Side-chain changes in a nanobody designed against a replication-associated protein

The target is a replication-associated protein with an ORF2/G2P domain, from Eubacteriales, and the sequence used may be only one domain of it. The site consists mostly of loops and strands, with a small contribution from a helix.

Target sequence: MLYQKQECNGPLYQMCLYSMGTMPGMSPRQRAGRRRTTDAAKQEINRRQRKWRLMQLICANFRSGHDLFVCLTYAPDANRARALEKFHAKMKAAYKKLGLTYKYIAVTEEHDMDGEPVRLHHHLIISGAADMRLAETVRACWPYGHADVRTLREGADFFEDTALYLLKEDKHKARGARRYSTSRNLTPPADPVRLRLPEEAEPETPPGVKIVENVRNANEFGRYEIMVGRIYDHKAFDAWWQIQRRRAAPDPWERLRRRRQRKV

Starting nanobody sequence: DVQLQESGGGLVQAGGSLRLSCAASGSISTFDAMGWWRQAPGKEREFVARIFGDGEKVLADSVKGRFTISIDSAENTLALQMNRLKPEDTAVYYCFAALGRFYWGQGTQVTVSS

Folding the sequences together gives this model.
């Protein structure tokens, strides 16, 4: 029996195909294998997952050429108390007057790439309207220093460079500490569509998707596939996607996750 | 550094048509988005139409069905075909492009007489 997990967030299509025995954390054997994983290996896996989740969140809420990438810095004598909180309040009020919805992802930074302390500053992704007047709005809402306003760029694929840049403080954060803050009105990454397939099944390439990466592995213990693609024809894709949603099966691990959450 | 130059503005009677063009100094295929905004006298700039790097087009509700946005790759120009023009369409029309920063043209006047 094969399990297929499919996710779609803005232009980003992702598929994972696996046999039950290849799924991490699903068996006592995988629990024992976890004790063999070094702390460095665990930290690298967690960092990759945080990057991936941030890319999905950006893809679900923001777009190149429409939205903004902002850096806020402080003048040496600026009153920093609750400055970012006050900035968000001013931005929300200003956007309401313009008939726009304010959305953001924000990171506060205190170190450079070499780990040396730097002046406190903030990087933000902010909803825009491809409207340079919003740069003036940002500057008016930030009296504490300088505001640098640029257009948000996806880069090669799915905001990976942006996500890595926003997570550069990750090495200075304690395990479990927040890496970034968000407005409460972001669309969360879409729920996965899950299918159960025969062992011999060959997953279909979705219509309207250009494959970016396709990795296939098979061994005596099972089969594992990853597919990542860019949706270039949303009309064709959306029709196909509705068929996938009607075929959906329950997450095979949902009951176990619910029991662990209820133990709190 | 991107430079944009609009052309094709002028005076036209209501119900008529105009075609605006925007020439760019850089390859249009590299832009994240291009489009048109307009500003009527005494009003703030308003969105008209946008085309994204992937080819998706968005038009303002006030111009849907009357205006068409397109790219001519051979001429490296952005175009706005404006049909069934109304006096309310009278404005200075600005080309814009997004590539790390926002870039604006100087604007071209469109005047629609009744």
């Amino acid at each position: 029996m094969l399990y297929q997990k499919q996710e779609c967030n803005g232009p980003l299509y992702q598929m994972c195909l696996y046999s039950m025995g290849t799924m991490p954390g699903m068996s006592p054997r995988q629990r024992a294998g976890r004790r063999r994983t070094t702390d460095a290996a665990k930290q690298e896996i967690n960092r990759r997952q945080r990057k991936w989740r941030l890319m999905q969140l950006i893809c679900a809420n923001f777009r190149s050429g429409h939205d903004l990438f902002v850096c806020l810095t402080y003048a040496p004598d600026a009153n920093r108390a609750r400055a970012l909180e006050k900035f968000h309040a001013k931005m929300k009020a200003a956007y309401k007057k313009l008939g726009l919805t304010y959305k953001y992802i924000a990171v506060t930074e205190e170190h450079d790439m070499d780990g040396e302390p730097v002046r406190l500053h903030h990087h933000l992704i902010i909803s825009g309207a491809a409207d340079m007047r919003l740069a003036e709005t940002v500057r008016a809402c930030w009296p504490y220093g300088h505001a640098d306003v640029r257009t948000l760029r996806e880069g090669a694929d799915f905001f990976e460079d942006t996500a890595l840049y926003l997570l550069k403080e990750d090495k200075h954060k304690a395990r479990g500490a927040r890496r970034y803050s968000t407005s409460r009105n972001l669309t969360p990454p879409a729920d996965p569509v899950r299918l159960r397939l025969p062992e011999e099944a060959e997953p279909e390439t979705p219509p309207g998707v250009k494959i970016v990466e396709n990795v296939r592995n098979a061994n005596e213990f099972g089969r594992y596939e990853i597919m990542v693609g860019r949706i270039y024809d949303h009309k064709a894709f959306d029709a196909w996607w509705q068929i996938q949603r009607r075929r959906a099966a329950p997450d095979p691990w949902e009951r176990l996750r619910r029991r662990r959450q209820r133990k709190v | 550094d991107v430079q944009l130059q609009e052309s094709g503005g002028g005076l036209v009677q209501a119900g008529g048509s105009l075609r605006l063009s925007c020439a760019a100094s850089g390859s249009i295929s590299t832009f994240d988005a291009m489009g048109w905004w307009r500003q009527a006298p005494g009003k703030e700039r308003e969105f008209v139409a946008r085309i994204f790097g992937d080819g998706e087009k968005v038009l303002a509700d006030s111009v849907k069905g009357r205006f068409t946005i397109s790219i001519d790759s051979a001429e490296n120009t952005l175009a706005l075909q404006m049909n069934r023009l109304k006096p309310e369409d009278t404005a200075v029309y600005y080309c814009f492009a997004a590539l790390g920063r926002f870039y604006w043209g100087q604007g071209t006047q469109v005047t629609v007489s009744s």

On the target, the site takes in the loop from R63 to D67 and the strand residue L68, the loop from A129 to M132 and the helical R133, and the strand from D148 to T151, which runs on into L152 and R153. Residues are numbered sequentially along each chain, without an antibody numbering scheme. None of these nanobodies has been made or assayed, so all structures and binding effects are predictions.

The starting design has no reliably modelled position on the target and serves as the first lead. Each step alters the current lead and is compared with it. All changes are in the binder.

The first step makes V58Q in CDR2, and the variant is predicted to bind more tightly. The nanobody now settles into a defined position, although Q58 itself makes no persistent contact with the target. The contacts therefore do not explain the gain. Q58 is carried forward.

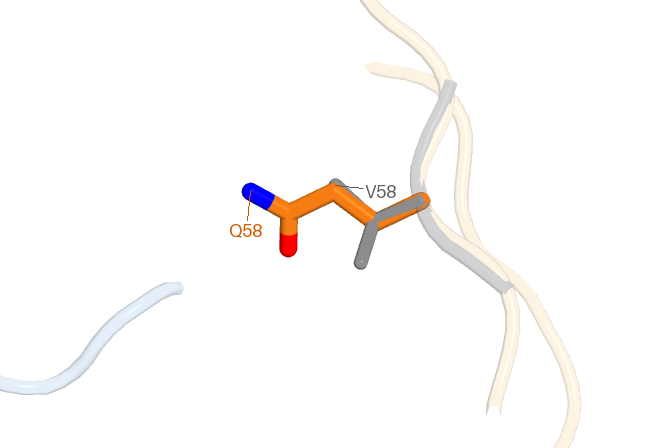
V58Q, with the old binder overlaid on the new pose and no target residue near enough to draw; close-ups show old side chains in gray, new ones in orange and target residues in blue. Each close-up shows one of several predicted models, with close polar atoms joined by dashes; the text follows the consensus of the predictions, so the two can differ.

The second step combines D32L in CDR1, F52N in CDR2 and G100S in CDR3, and predicted binding is much weaker. In the current lead, D32 lies against target G65, hydrogen-bonds to T151 and forms a salt bridge with R153. F52 rests on target H66 and A130, while G100 hydrogen-bonds to T151 through its backbone. The variant cannot be placed reliably. Leucine removes a charge and asparagine removes a ring, but the loss cannot be assigned to any one change, and all are discarded.

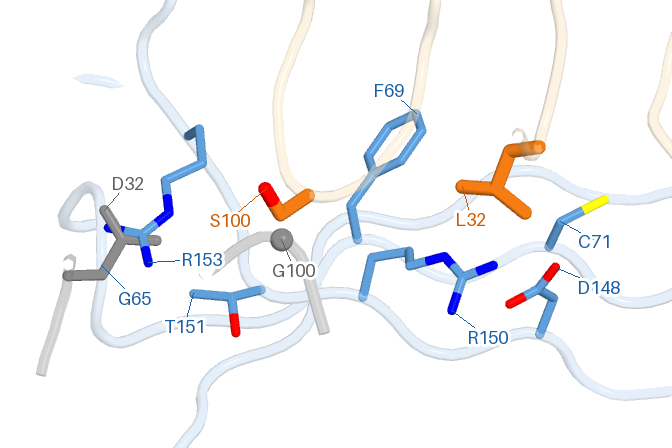
G100S and D32L, with target G65, F69, C71, D148, R150, T151 and R153.

Step three makes F52V alone, which is predicted to bind much more weakly. No dependable model of the complex remains. Valine is still hydrophobic, but it is short and branched, and probably cannot cover target H66 and A130 as the flat phenyl ring does. F52 stays.

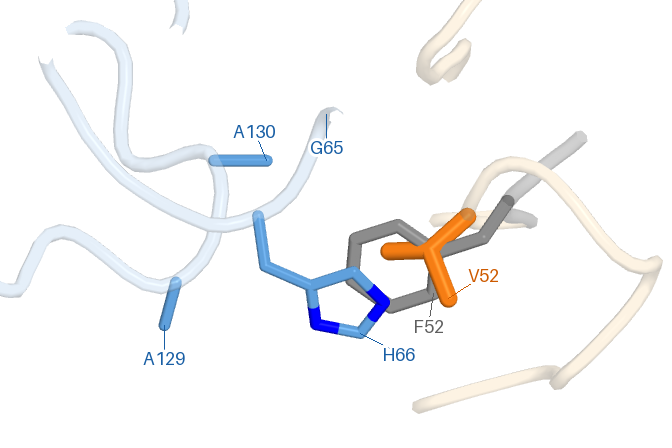
F52V overlaid on the lead's pose, with target G65, H66, A129 and A130.

With R50W in CDR2, the fourth step yields a variant predicted to bind far more weakly. R50 donates a hydrogen bond to the backbone of target A129, and with tryptophan the binding position becomes uncertain. A bulky, rigid indole is likely a poor substitute for a long, flexible side chain that can reach a backbone carbonyl. The lead keeps R50.

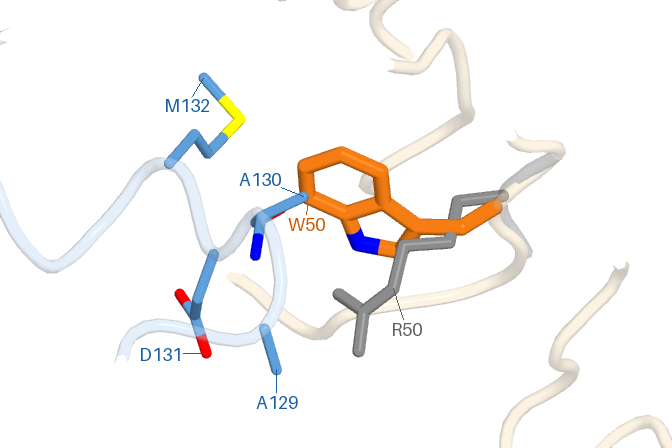
R50W overlaid on the lead's pose, with target A129, A130, D131 and M132.

Step five introduces D32W, and this design is also predicted to bind much more weakly. It has no well-defined placement. Tryptophan cannot reproduce the salt bridge from D32 to target R153, and it may crowd the space beside G65 and T151. Either lost charge or added bulk could be responsible, and the change is dropped.

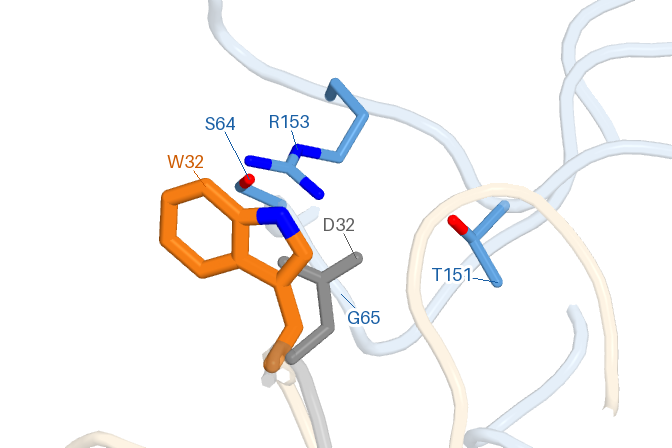
D32W overlaid on the lead's pose, with target S64, G65, T151 and R153.

The sixth step joins D54Y in CDR2 to F96M and F102N in CDR3, giving much weaker predicted binding. Beforehand, D54 pairs with target R63 in a salt bridge, F96 touches M132, and F102 lies against L68 and T151. Afterwards the model finds no convincing arrangement. Ionic and aromatic contacts are given up together, so their separate worth is unknown. The current lead stands.

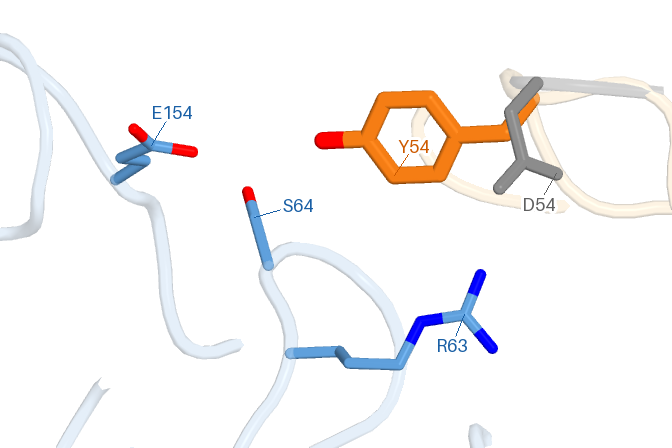
D54Y overlaid on the lead's pose, with target R63, S64 and E154.

Step seven makes G100D, and the nanobody is predicted to bind much more tightly. Like the glycine, D100 hydrogen-bonds through its backbone to target T151, and its carboxylate adds a salt bridge with R150. Neighbouring contacts change too: the backbone of binder L99 gains a hydrogen bond to T151, and F102 extends onto target G65 and H66, while D32 loses touch with G65. An acid plausibly suits this arginine-rich surface, and replacing a flexible glycine may also steady CDR3 along the strand. This variant becomes the current lead.

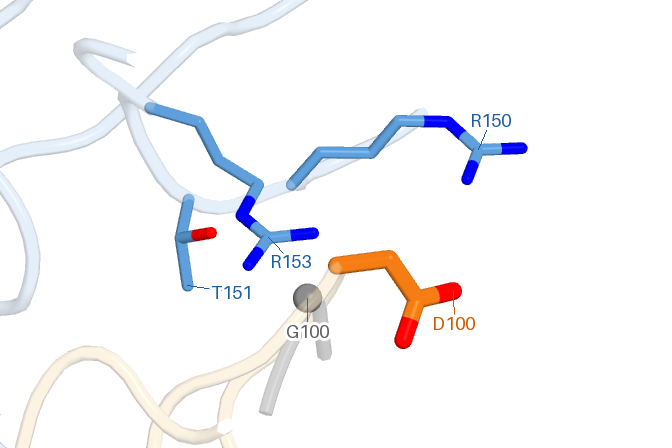
G100D, with target R150, T151 and R153.

In the eighth step, A33S in CDR1 gives a design predicted to bind more tightly. A33 already sits against target G65. Serine preserves that contact and adds a hydrogen bond to the G65 backbone, which glycine leaves accessible. The small hydroxyl appears to supply a polar partner without needing much extra room. S33 is retained.

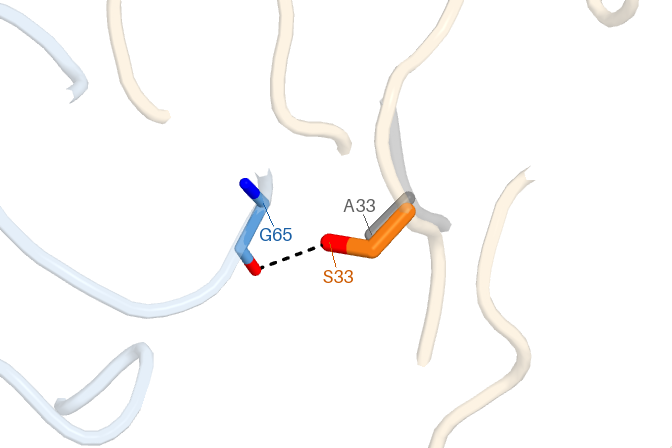
A33S, with target G65.

Step nine makes F52Y, and predicted binding is about the same. In the current lead, F52 lies against target R63 and H66. Tyrosine keeps the contact with R63 and engages H66 through a hydrogen bond. Taken with the valine result, this suggests that the aromatic ring is what matters and that the hydroxyl brings no net benefit. F52 remains in the lead.

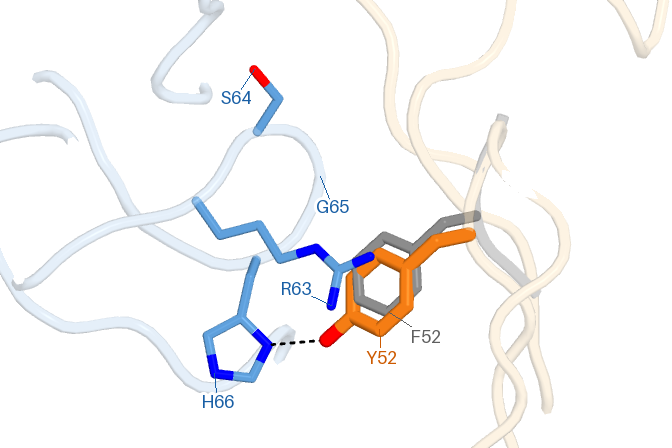
F52Y, with target R63, S64, G65 and H66.

The tenth step brings together D32Y, F52M and D100V, and the result is predicted to bind far more weakly. In the lead, D32 now touches target S64 while still pairing with R153, F52 covers R63 and H66, and D100 has its backbone bonded to T151. The variant loses these acids and the ring at position 52, and its location on the target is unresolved. The individual effects cannot be separated, and the set is rejected.

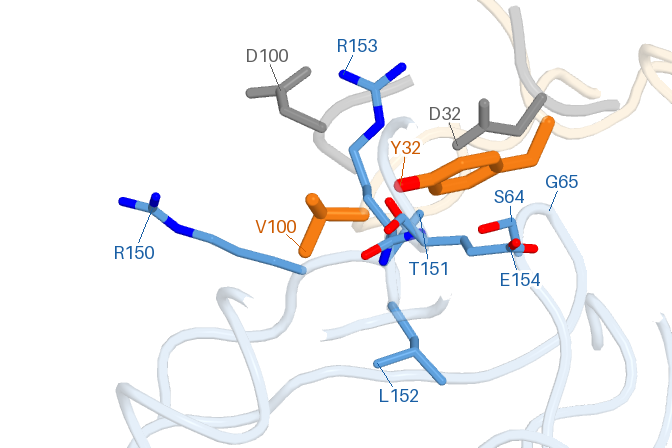
D32Y and D100V overlaid on the lead's pose, with target S64, G65, R150, T151, L152, R153 and E154.

Step eleven makes D100V by itself, which is predicted to bind much more weakly. The nanobody shifts, and V100 has no lasting contact in place of the backbone bonds to target T151. Binder R50 also loses its hydrogen bond to A129, and framework Y94 leaves M132. The salt bridge to R150 is no longer seen in the current lead, and glycine supported the backbone bonds without any charge. Lost charge is thus probably only part of the explanation, and the branched valine may fit this part of the loop poorly. D100 is kept.

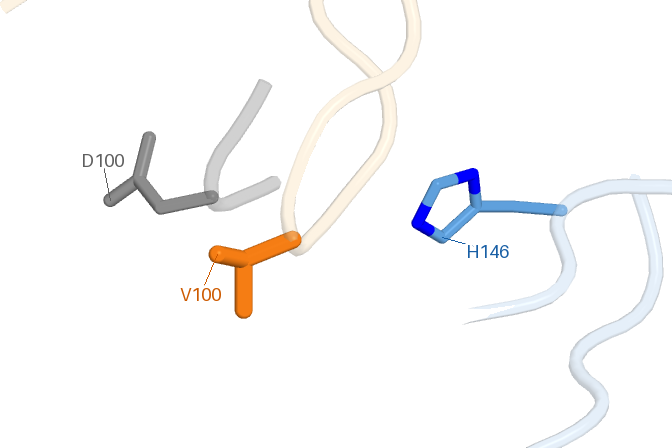
D100V, with the old binder overlaid on the new pose and target H146 drawn.

For step twelve the changes are F52Q, Q58Y and F102L, and the variant is predicted to bind much more weakly. In the lead, F52 rests on target R63 and H66, Q58 only grazes R63, and F102 nestles among G65, H66, L68, A130 and T151. No trustworthy complex is obtained with the changes. Leucine may underfill the space that F102 occupies, but removing the ring at position 52 could account for the loss on its own. None is carried forward.

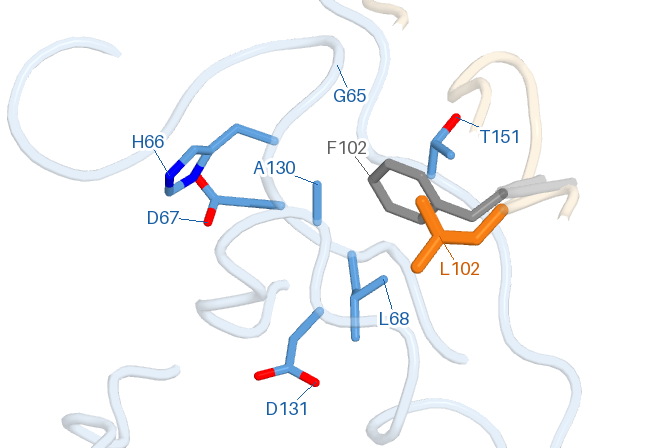
F102L overlaid on the lead's pose, with target G65, H66, D67, L68, A130, D131 and T151.

Step thirteen alters adjacent CDR3 residues with L99V, D100G and R101Y, and predicted binding is far weaker. L99 and D100 in the lead hold target T151 through their backbones. R101 forms a salt bridge with target D148, hydrogen-bonds to the V149 backbone and lies along R150, though its positive charge is close to those of R139 and R150. The variant has no settled binding position. D100G undoes an earlier large gain and is a likely contributor, although it is not isolated here. The lead is unchanged.

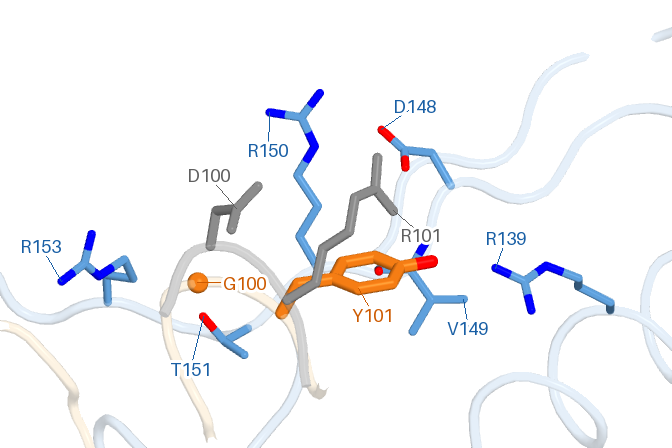
R101Y and D100G overlaid on the lead's pose, with target R139, D148, V149, R150, T151 and R153.

Step fourteen combines T30S in CDR1, G53K in CDR2 and R101Y in CDR3, and the design is predicted to bind more tightly. S30 only brushes target R153, as T30 did, and neither glycine nor lysine at position 53 makes a stable contact. Y101 gives up the arginine's salt bridge, but it hydrogen-bonds to target D148 and R150 and lies across D148, V149 and R150. A neutral ring may cover this strand without repelling the nearby arginines, although the gain belongs to the set as a whole. The result also suggests that Y101 alone did not cause the preceding loss. All three changes are kept.

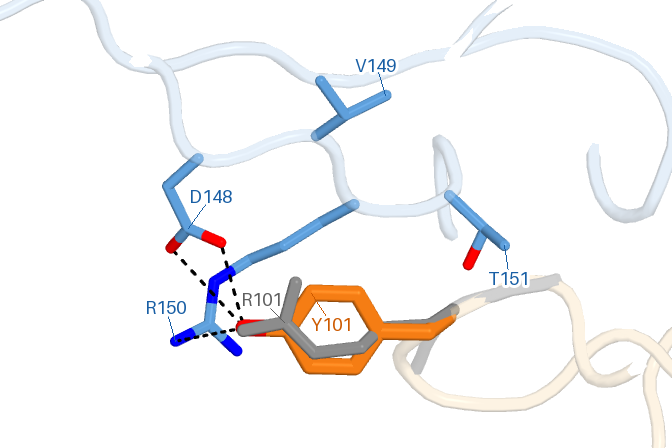
R101Y, with target D148, V149, R150 and T151.

This last variant is the best overall. It carries T30S, A33S, G53K, V58Q, G100D and R101Y, has a confidently modelled interface, and is predicted to bind much more tightly than the starting design.

Final nanobody sequence: DVQLQESGGGLVQAGGSLRLSCAASGSISSFDSMGWWRQAPGKEREFVARIFKDGEKQLADSVKGRFTISIDSAENTLALQMNRLKPEDTAVYYCFAALDYFYWGQGTQVTVSS

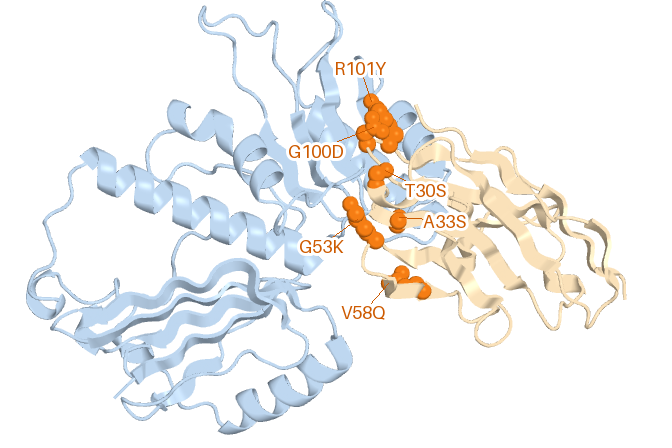
The final complex, with the target in pale blue, the binder in pale orange and side chains that differ from the start as orange spheres.

Against this target, the predictions favor a CDR3 whose backbone bonds to target T151 at binder positions 99 and 100, with aspartate preferred to glycine or valine at 100. They also favor an acid at 32 facing target R153, a small hydroxyl at 33 for the G65 backbone, arginine at 50 for the A129 backbone, and phenylalanine or tyrosine at 52 against R63 and H66. Glutamine is preferred to valine at 58, for reasons the contacts leave open.

Other features of the best model are less well established because they were changed only in combination or not at all. Binder Y101 covers target D148 to R150, and F102 fills the space by L68. Binder D54 and E56 pair with target R63, and E44 with R133. Binder W37, R45, Y94, F96 and W104 together cover the target stretch from A130 to R133. The predictions argue against tryptophan at 32 or 50 and valine at 52 or 100, and against combinations that strip acids and aromatic rings from the interface.